# Side-chain changes in a minibinder against a Uliginosibacterium DUF3887 domain-containing protein

Target sequence: MRKWIALLALACLLGACTPPVNPDEAEHAVPAFHLAMIEGDFAGIYQRAAPALREAQAQAEFVAGLQKIRARLGEVRGAERMTTTVDGRRATLTYITAYANGAAREEFVIVQEEGQAPQLLRYRLLEPQIP

Starting binder: SEAEEIIKKLEEELEEAKKEGDEEKVRELIRELVEYFVKYADDKEAKKEIAKLIVEAEDYLEELENQ

The site comprised target strand residues Arg77 to Met82, Ile96, Ala98 and Gly102 to Arg105, together with the loop from Glu127 to Pro131. All structures and outcomes here were computed, with effects on binding predicted from modelled interfaces rather than measured.

The 67-residue binder met the target through its second and third helices. From helix 2, Phe37 lay against target Ile96 and Ala98. From helix 3, Lys47 hydrogen-bonded to the target's Ala79 backbone and formed a salt bridge with Glu80, which binder Lys48 also touched. Binder Ala51 sat against target Glu80, Met82 and Ile96, and binder Ile54 also met Ile96. Further along the helix, Val55 rested on target Arg105, while Glu58 and Asp59 paired with its charge.

Round 1. R27Q, in helix 2, was expected to hurt, though with some doubt. Binder Arg27 had no persistent contact with the target, yet the glutamine variant could not be placed reliably. The contacts did not explain this.

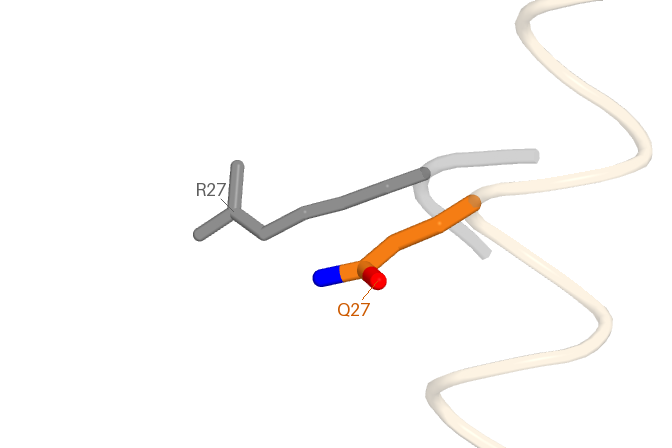
R27Q, with the old side chain gray and the new one orange; target residues, blue in close-ups, were too distant to draw. Dashes in these pictures mark polar contacts in a single prediction; some don't hold up in repeat predictions, and the text doesn't count them.

Round 2. F37K was expected to hurt. The binder's phenyl ring had covered target Ile96 and Ala98, and with lysine there was no convincing binding geometry. A charged amine was presumably a poor partner for that nonpolar patch.

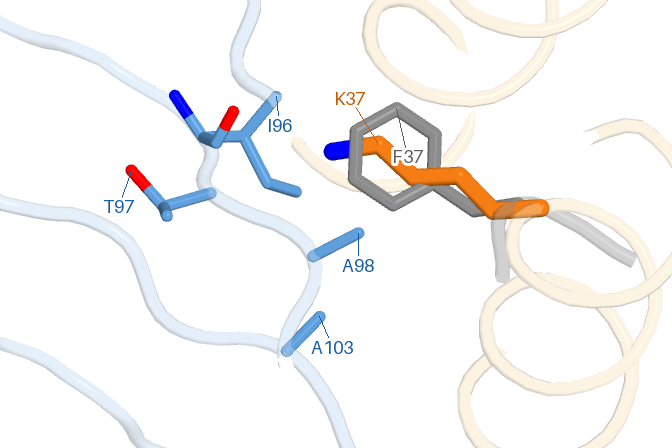
F37K overlaid on the earlier pose, with target Ile96, Thr97, Ala98 and Ala103.

Round 3. K52S, in helix 3, was expected to make little difference. Lysine and serine both only grazed target Met82, suggesting that neither length nor charge mattered much here. The starting sequence remained the best design so far.

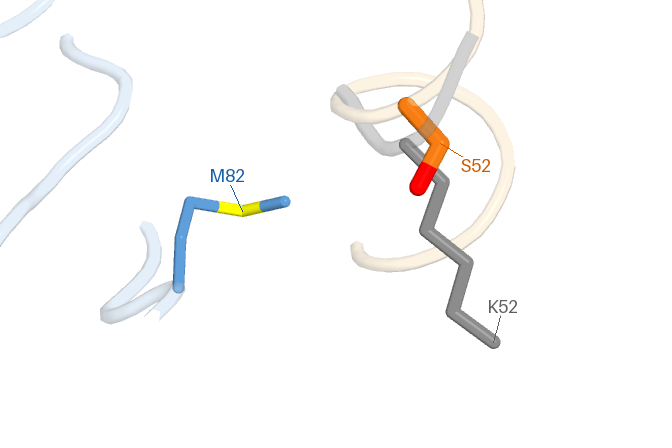
K52S beside target Met82.

Round 4. With A41W, in a binder loop, the prediction was that binding would suffer. Ala41 had no lasting target contact, and the tryptophan variant found no well-defined placement. The bulky indole may have been hard to accommodate, but the contacts left the cause open.

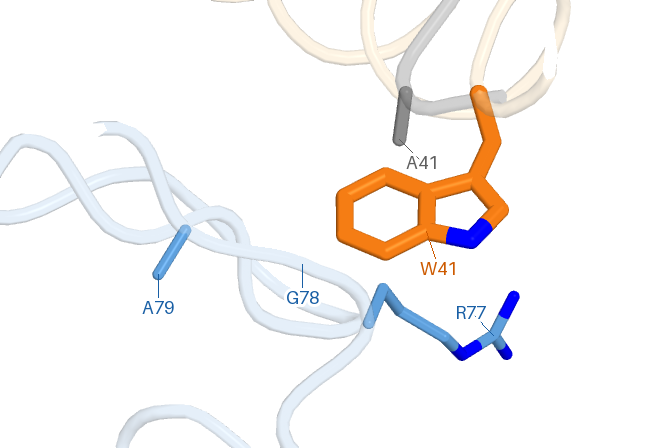
A41W with target Arg77, Gly78 and Ala79.

Round 5. A51V was expected to hurt. The binder's alanine had nestled against target Glu80, Met82 and Ile96, whereas valine left the complex uncertain. There was probably room for a methyl group but not for a branched side chain, and valine is also less suited to a helix.

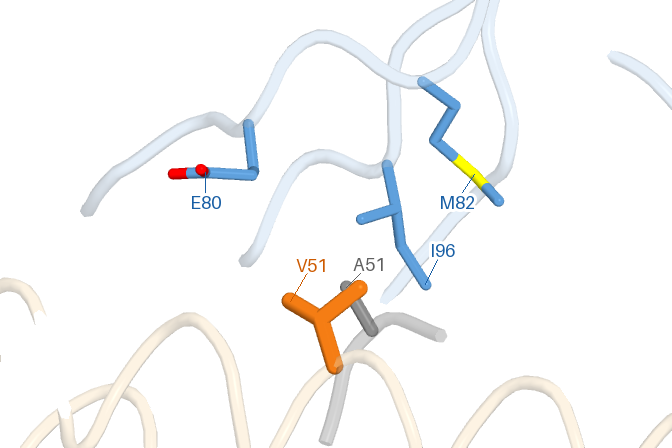
A51V with target Glu80, Met82 and Ile96.

Round 6. The helix 2 change V38S was expected to hurt. Binder Val38 had only brushed target Ala98, but the serine variant had no dependable pose. So light a contact hardly explained the result, although valine may have supported the binder's own packing.

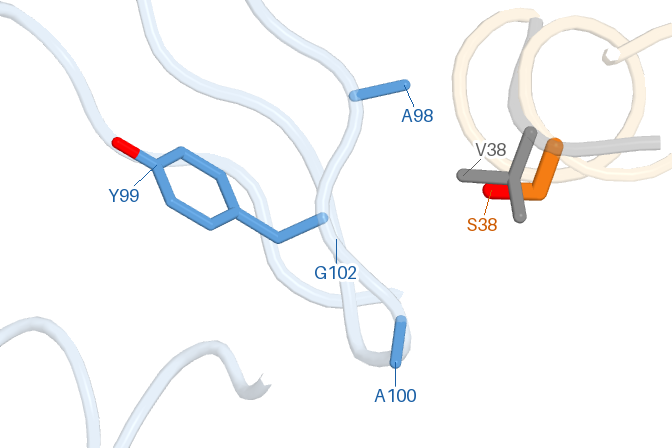
V38S superposed on the earlier pose, with target Ala98, Tyr99, Ala100 and Gly102.

Round 7. K47S/K48R was expected to help, and both changes were carried forward. Binder Ser47 hydrogen-bonded to target Glu80, replacing the lysine's salt bridge and its bond to the Ala79 backbone, while binder Arg48 still lay against Glu80. Elsewhere, binder Val38, Ala41 and Val55 gained contact with target Gly102, Arg77 and Ile96, respectively, and binder Ile54 left Ile96. The helices seemed to have resettled on the strands, but neither change could be credited alone.

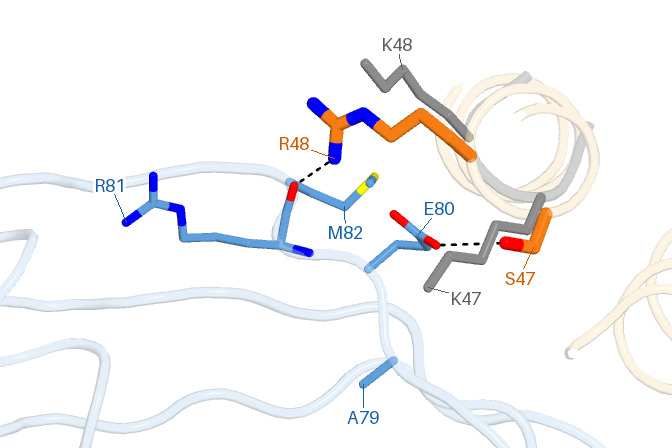
K47S/K48R with target Ala79, Glu80, Arg81 and Met82.

Round 8. D42S/D59V was expected to hurt badly. In the binder, loop residue Asp42 had scarcely reached target Arg77, whereas Asp59 had formed a salt bridge with target Arg105. The variant could not be positioned with confidence. Losing that charge pair was a plausible cause, though the changes were not separated.

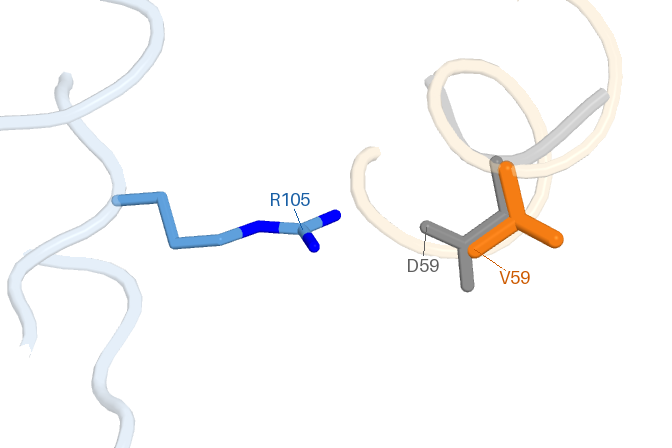
D59V overlaid on the earlier pose, beside target Arg105.

Round 9. For I30M/A51F, the expected harm was large. Binder Ile30 had touched target Gln129, and binder Ala51 had still sat against Glu80, Met82 and Ile96. No reliable complex emerged. Crowding by the phenyl ring would fit the earlier valine result, but Met30 might also have contributed.

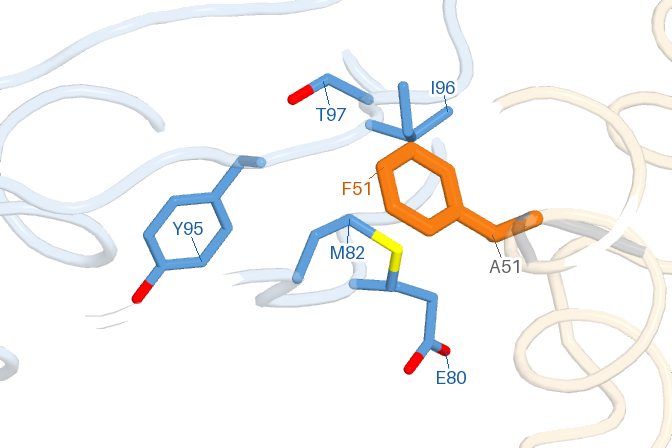
A51F superposed on the earlier pose, with target Glu80, Met82 and Tyr95 to Thr97.

Round 10. E58W was expected to hurt. Binder Glu58 had formed a salt bridge with target Arg105 while lying against the like-charged Glu127. Tryptophan instead contacted target Ile96, Ala104 and Arg105, and binder Val34 lost touch with target Gln129. The new packing and the removal of repulsion apparently did not repay the lost bridge and the cost of fitting a rigid ring.

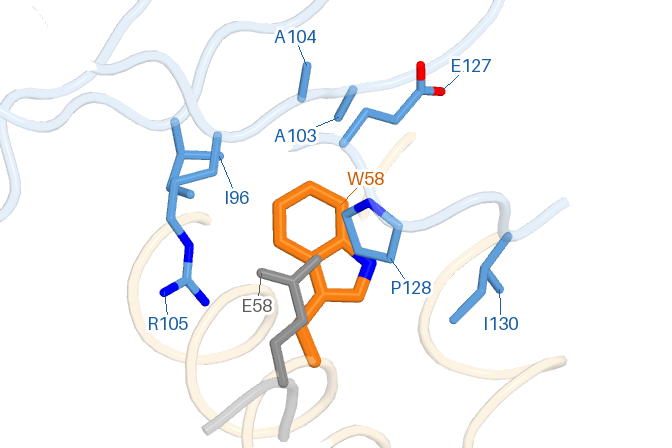
E58W with nearby target residues, including Ile96, Ala104, Arg105 and Glu127.

Round 11. R48L/V55L was expected to hurt severely. Binder Arg48 had leaned on target Glu80, and binder Val55 on Met82 and Ile96; the variant had no settled pose. One leucine removed a positive charge beside an acid and the other reshaped a nonpolar contact, so either could have been responsible.

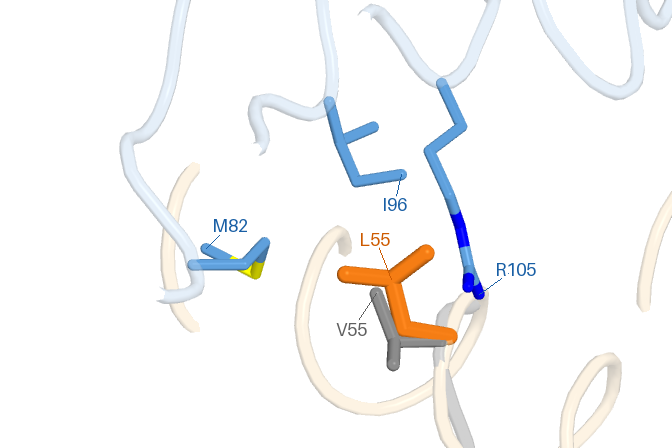
V55L overlaid on the earlier pose, with target Met82, Ile96 and Arg105.

Round 12. E58Y was expected to hurt a great deal. Tyrosine removed the binder carboxylate that had paired with target Arg105, and no trustworthy arrangement replaced the old one. Together with tryptophan, it suggested that aromatic rings fitted this position poorly.

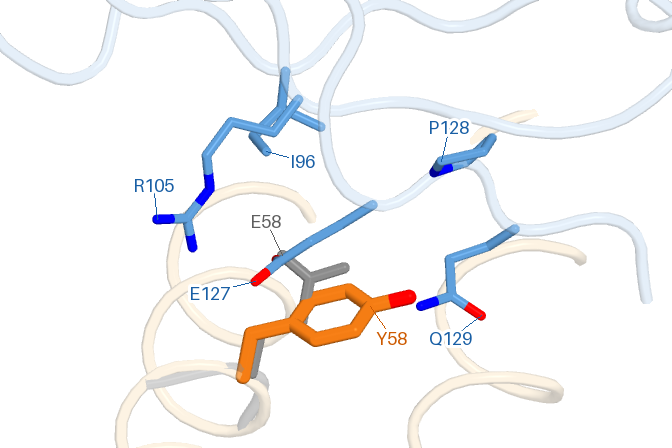
E58Y superposed on the earlier pose, with target Ile96, Arg105 and Glu127 to Gln129.

Round 13. E58M was expected to help greatly, and it joined K47S/K48R in the best design so far. Methionine gave up the salt bridge but lay against target Ala103, Ala104, Arg105 and Pro128, with no charge to repel Glu127. Its flexible, unbranched chain could probably follow a surface that the rings could not. Helix 2 also changed partners: binder Ile30 met target Ile130, binder Arg31 hydrogen-bonded to the Pro131 backbone, and binder Val34 exchanged Gly102, Gln129 and Pro131 for Ala98.

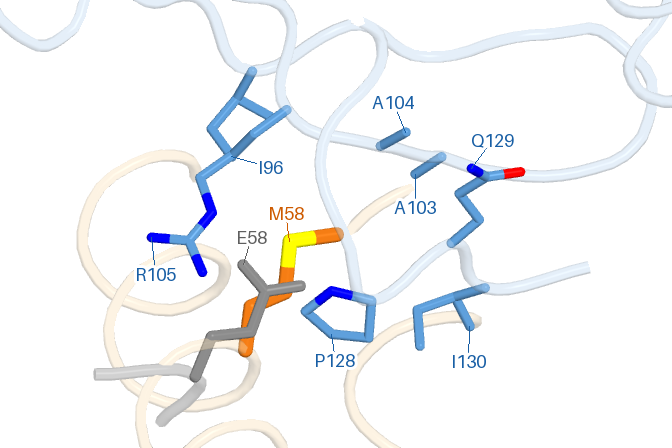
E58M with target Ile96, Ala103 to Arg105 and Pro128 to Ile130.

Round 14. R48M was expected to hurt sharply. By now, binder Arg48 formed a salt bridge with target Glu80 and a hydrogen bond to the Arg81 backbone. Methionine touched target Glu80 and Met82 but could supply neither polar interaction, and binder Arg31 also lost its bond to Pro131. Packing alone was apparently no substitute for the guanidinium group.

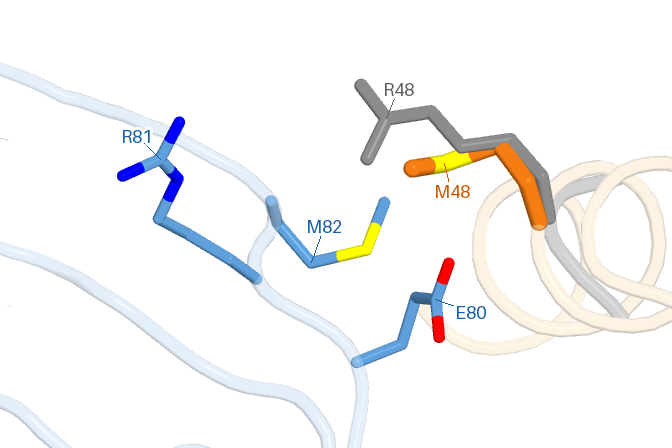
R48M with target Glu80, Arg81 and Met82.

Round 15. A51E/I54H carried a large predicted penalty. Binder Ala51 had fitted against target Glu80 and Met82, and binder Ile54 was back on Ile96. The variant's placement was unresolved. Glutamate probably brought both bulk and like charge up to target Glu80, while histidine made a nonpolar contact more polar; their separate costs were unknown.

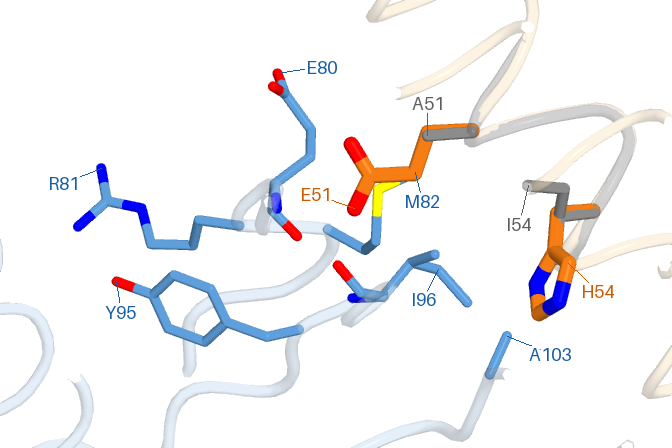
A51E/I54H overlaid on the earlier pose, with target residues including Glu80, Met82 and Ile96.

Round 16. R31Y/R48Y was expected to hurt badly. Binder Tyr31 rested on target Ile130 instead of bonding to the Pro131 backbone, and binder Tyr48 touched Glu80 and Met82 without arginine's polar bonds. Binder Ser47 regained its hydrogen bond to Glu80 and binder Glu62 reached Pro128, but binder Val34 left Ala98. These gains seemingly could not replace what the arginines had provided.

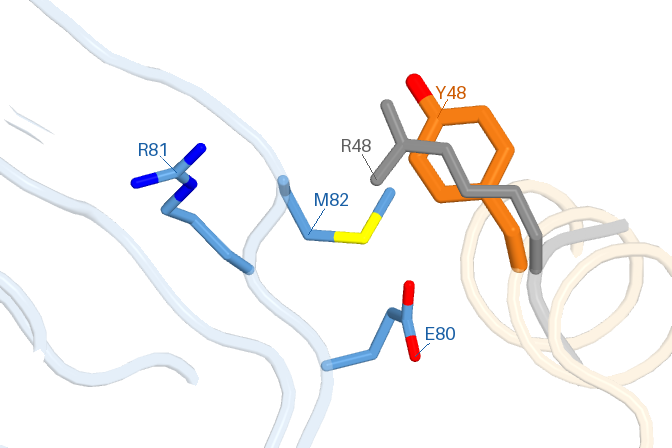
R48Y with target Glu80, Arg81 and Met82.

Round 17. V34T, in helix 2, was expected to help and was kept. Threonine preserved valine's contact with target Ala98 and added Ala103. The side chains have nearly the same shape, so a subtly closer fit was plausible; no hydrogen bond to the target was seen for the new hydroxyl.

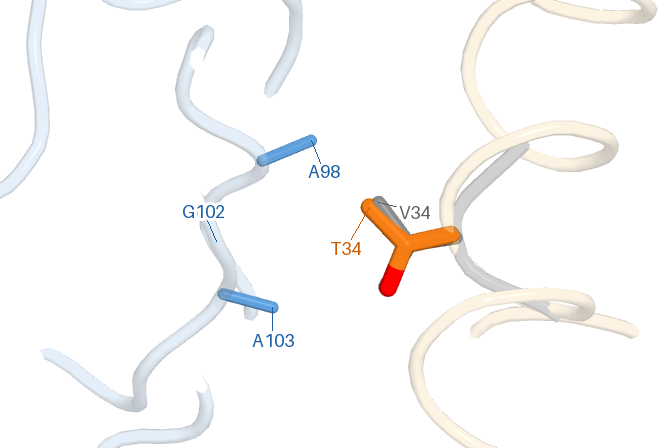
V34T with target Ala98, Gly102 and Ala103.

Round 18. E15K/R31Q was expected to hurt greatly. Binder position 15, in helix 1, made no consistent target contact with either side chain. Binder Gln31 lost arginine's bond to the target's Pro131 backbone, although binder Phe37 gained contact with Ile96. Glutamine's shorter reach was the likelier cause, but an effect of the charge reversal could not be excluded.

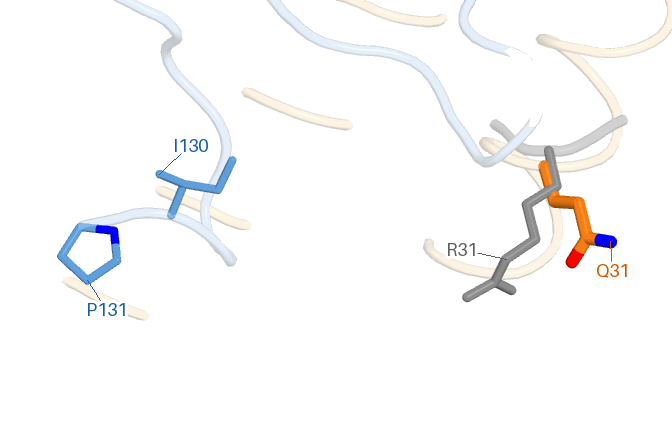
R31Q with target Ile130 and Pro131.

The best design overall came from round 17 and carried V34T/K47S/K48R/E58M. It was predicted to bind far better than the starting design.

Final binder: SEAEEIIKKLEEELEEAKKEGDEEKVRELIRELTEYFVKYADDKEASREIAKLIVEAMDYLEELENQ

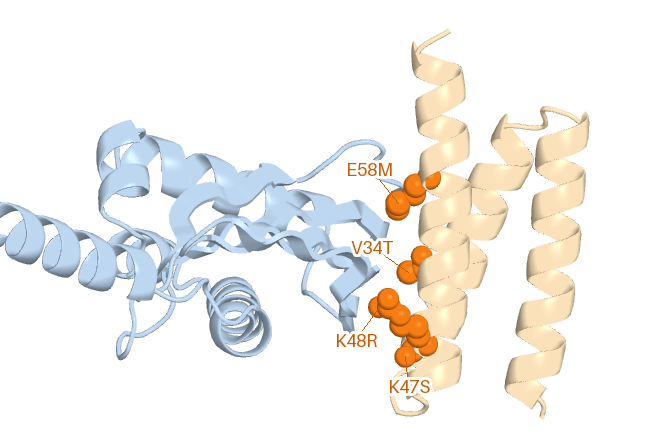
The final complex, with the target pale blue, the binder pale orange and the side chains that differed from the start as orange spheres.

Against this target, the predictions favored a closely fitted nonpolar centre. On binder helix 2, that meant aromatic Phe37 over target Gly78 to Glu80 and Ala98, compact Thr34 against Ala98 and Ala103, and aliphatic Ile30 and Val38 against Ile130 and Arg77, respectively. On helix 3, it meant a small Ala51, with Ile54 and Val55 covering the target's Met82 and Ile96 patch. Binder position 58 did best with flexible methionine between target Ala103 to Arg105 and Pro128, the proline also meeting binder Leu61.

Around that centre, the predictions favored charged side chains with polar partners. Binder Arg48 engaged target Glu80 and the Arg81 backbone, binder Arg31 reached the Pro131 backbone, and binder Asp59 and Glu62 paired with Arg105. Of these, only Arg48 was tested by a single change.

The predictions argued against lysine at binder position 37, serine at 38, tryptophan at 41, added bulk at 51 and aromatic rings at 58. They also disfavored trading the interface arginines for side chains that offered the target only packing.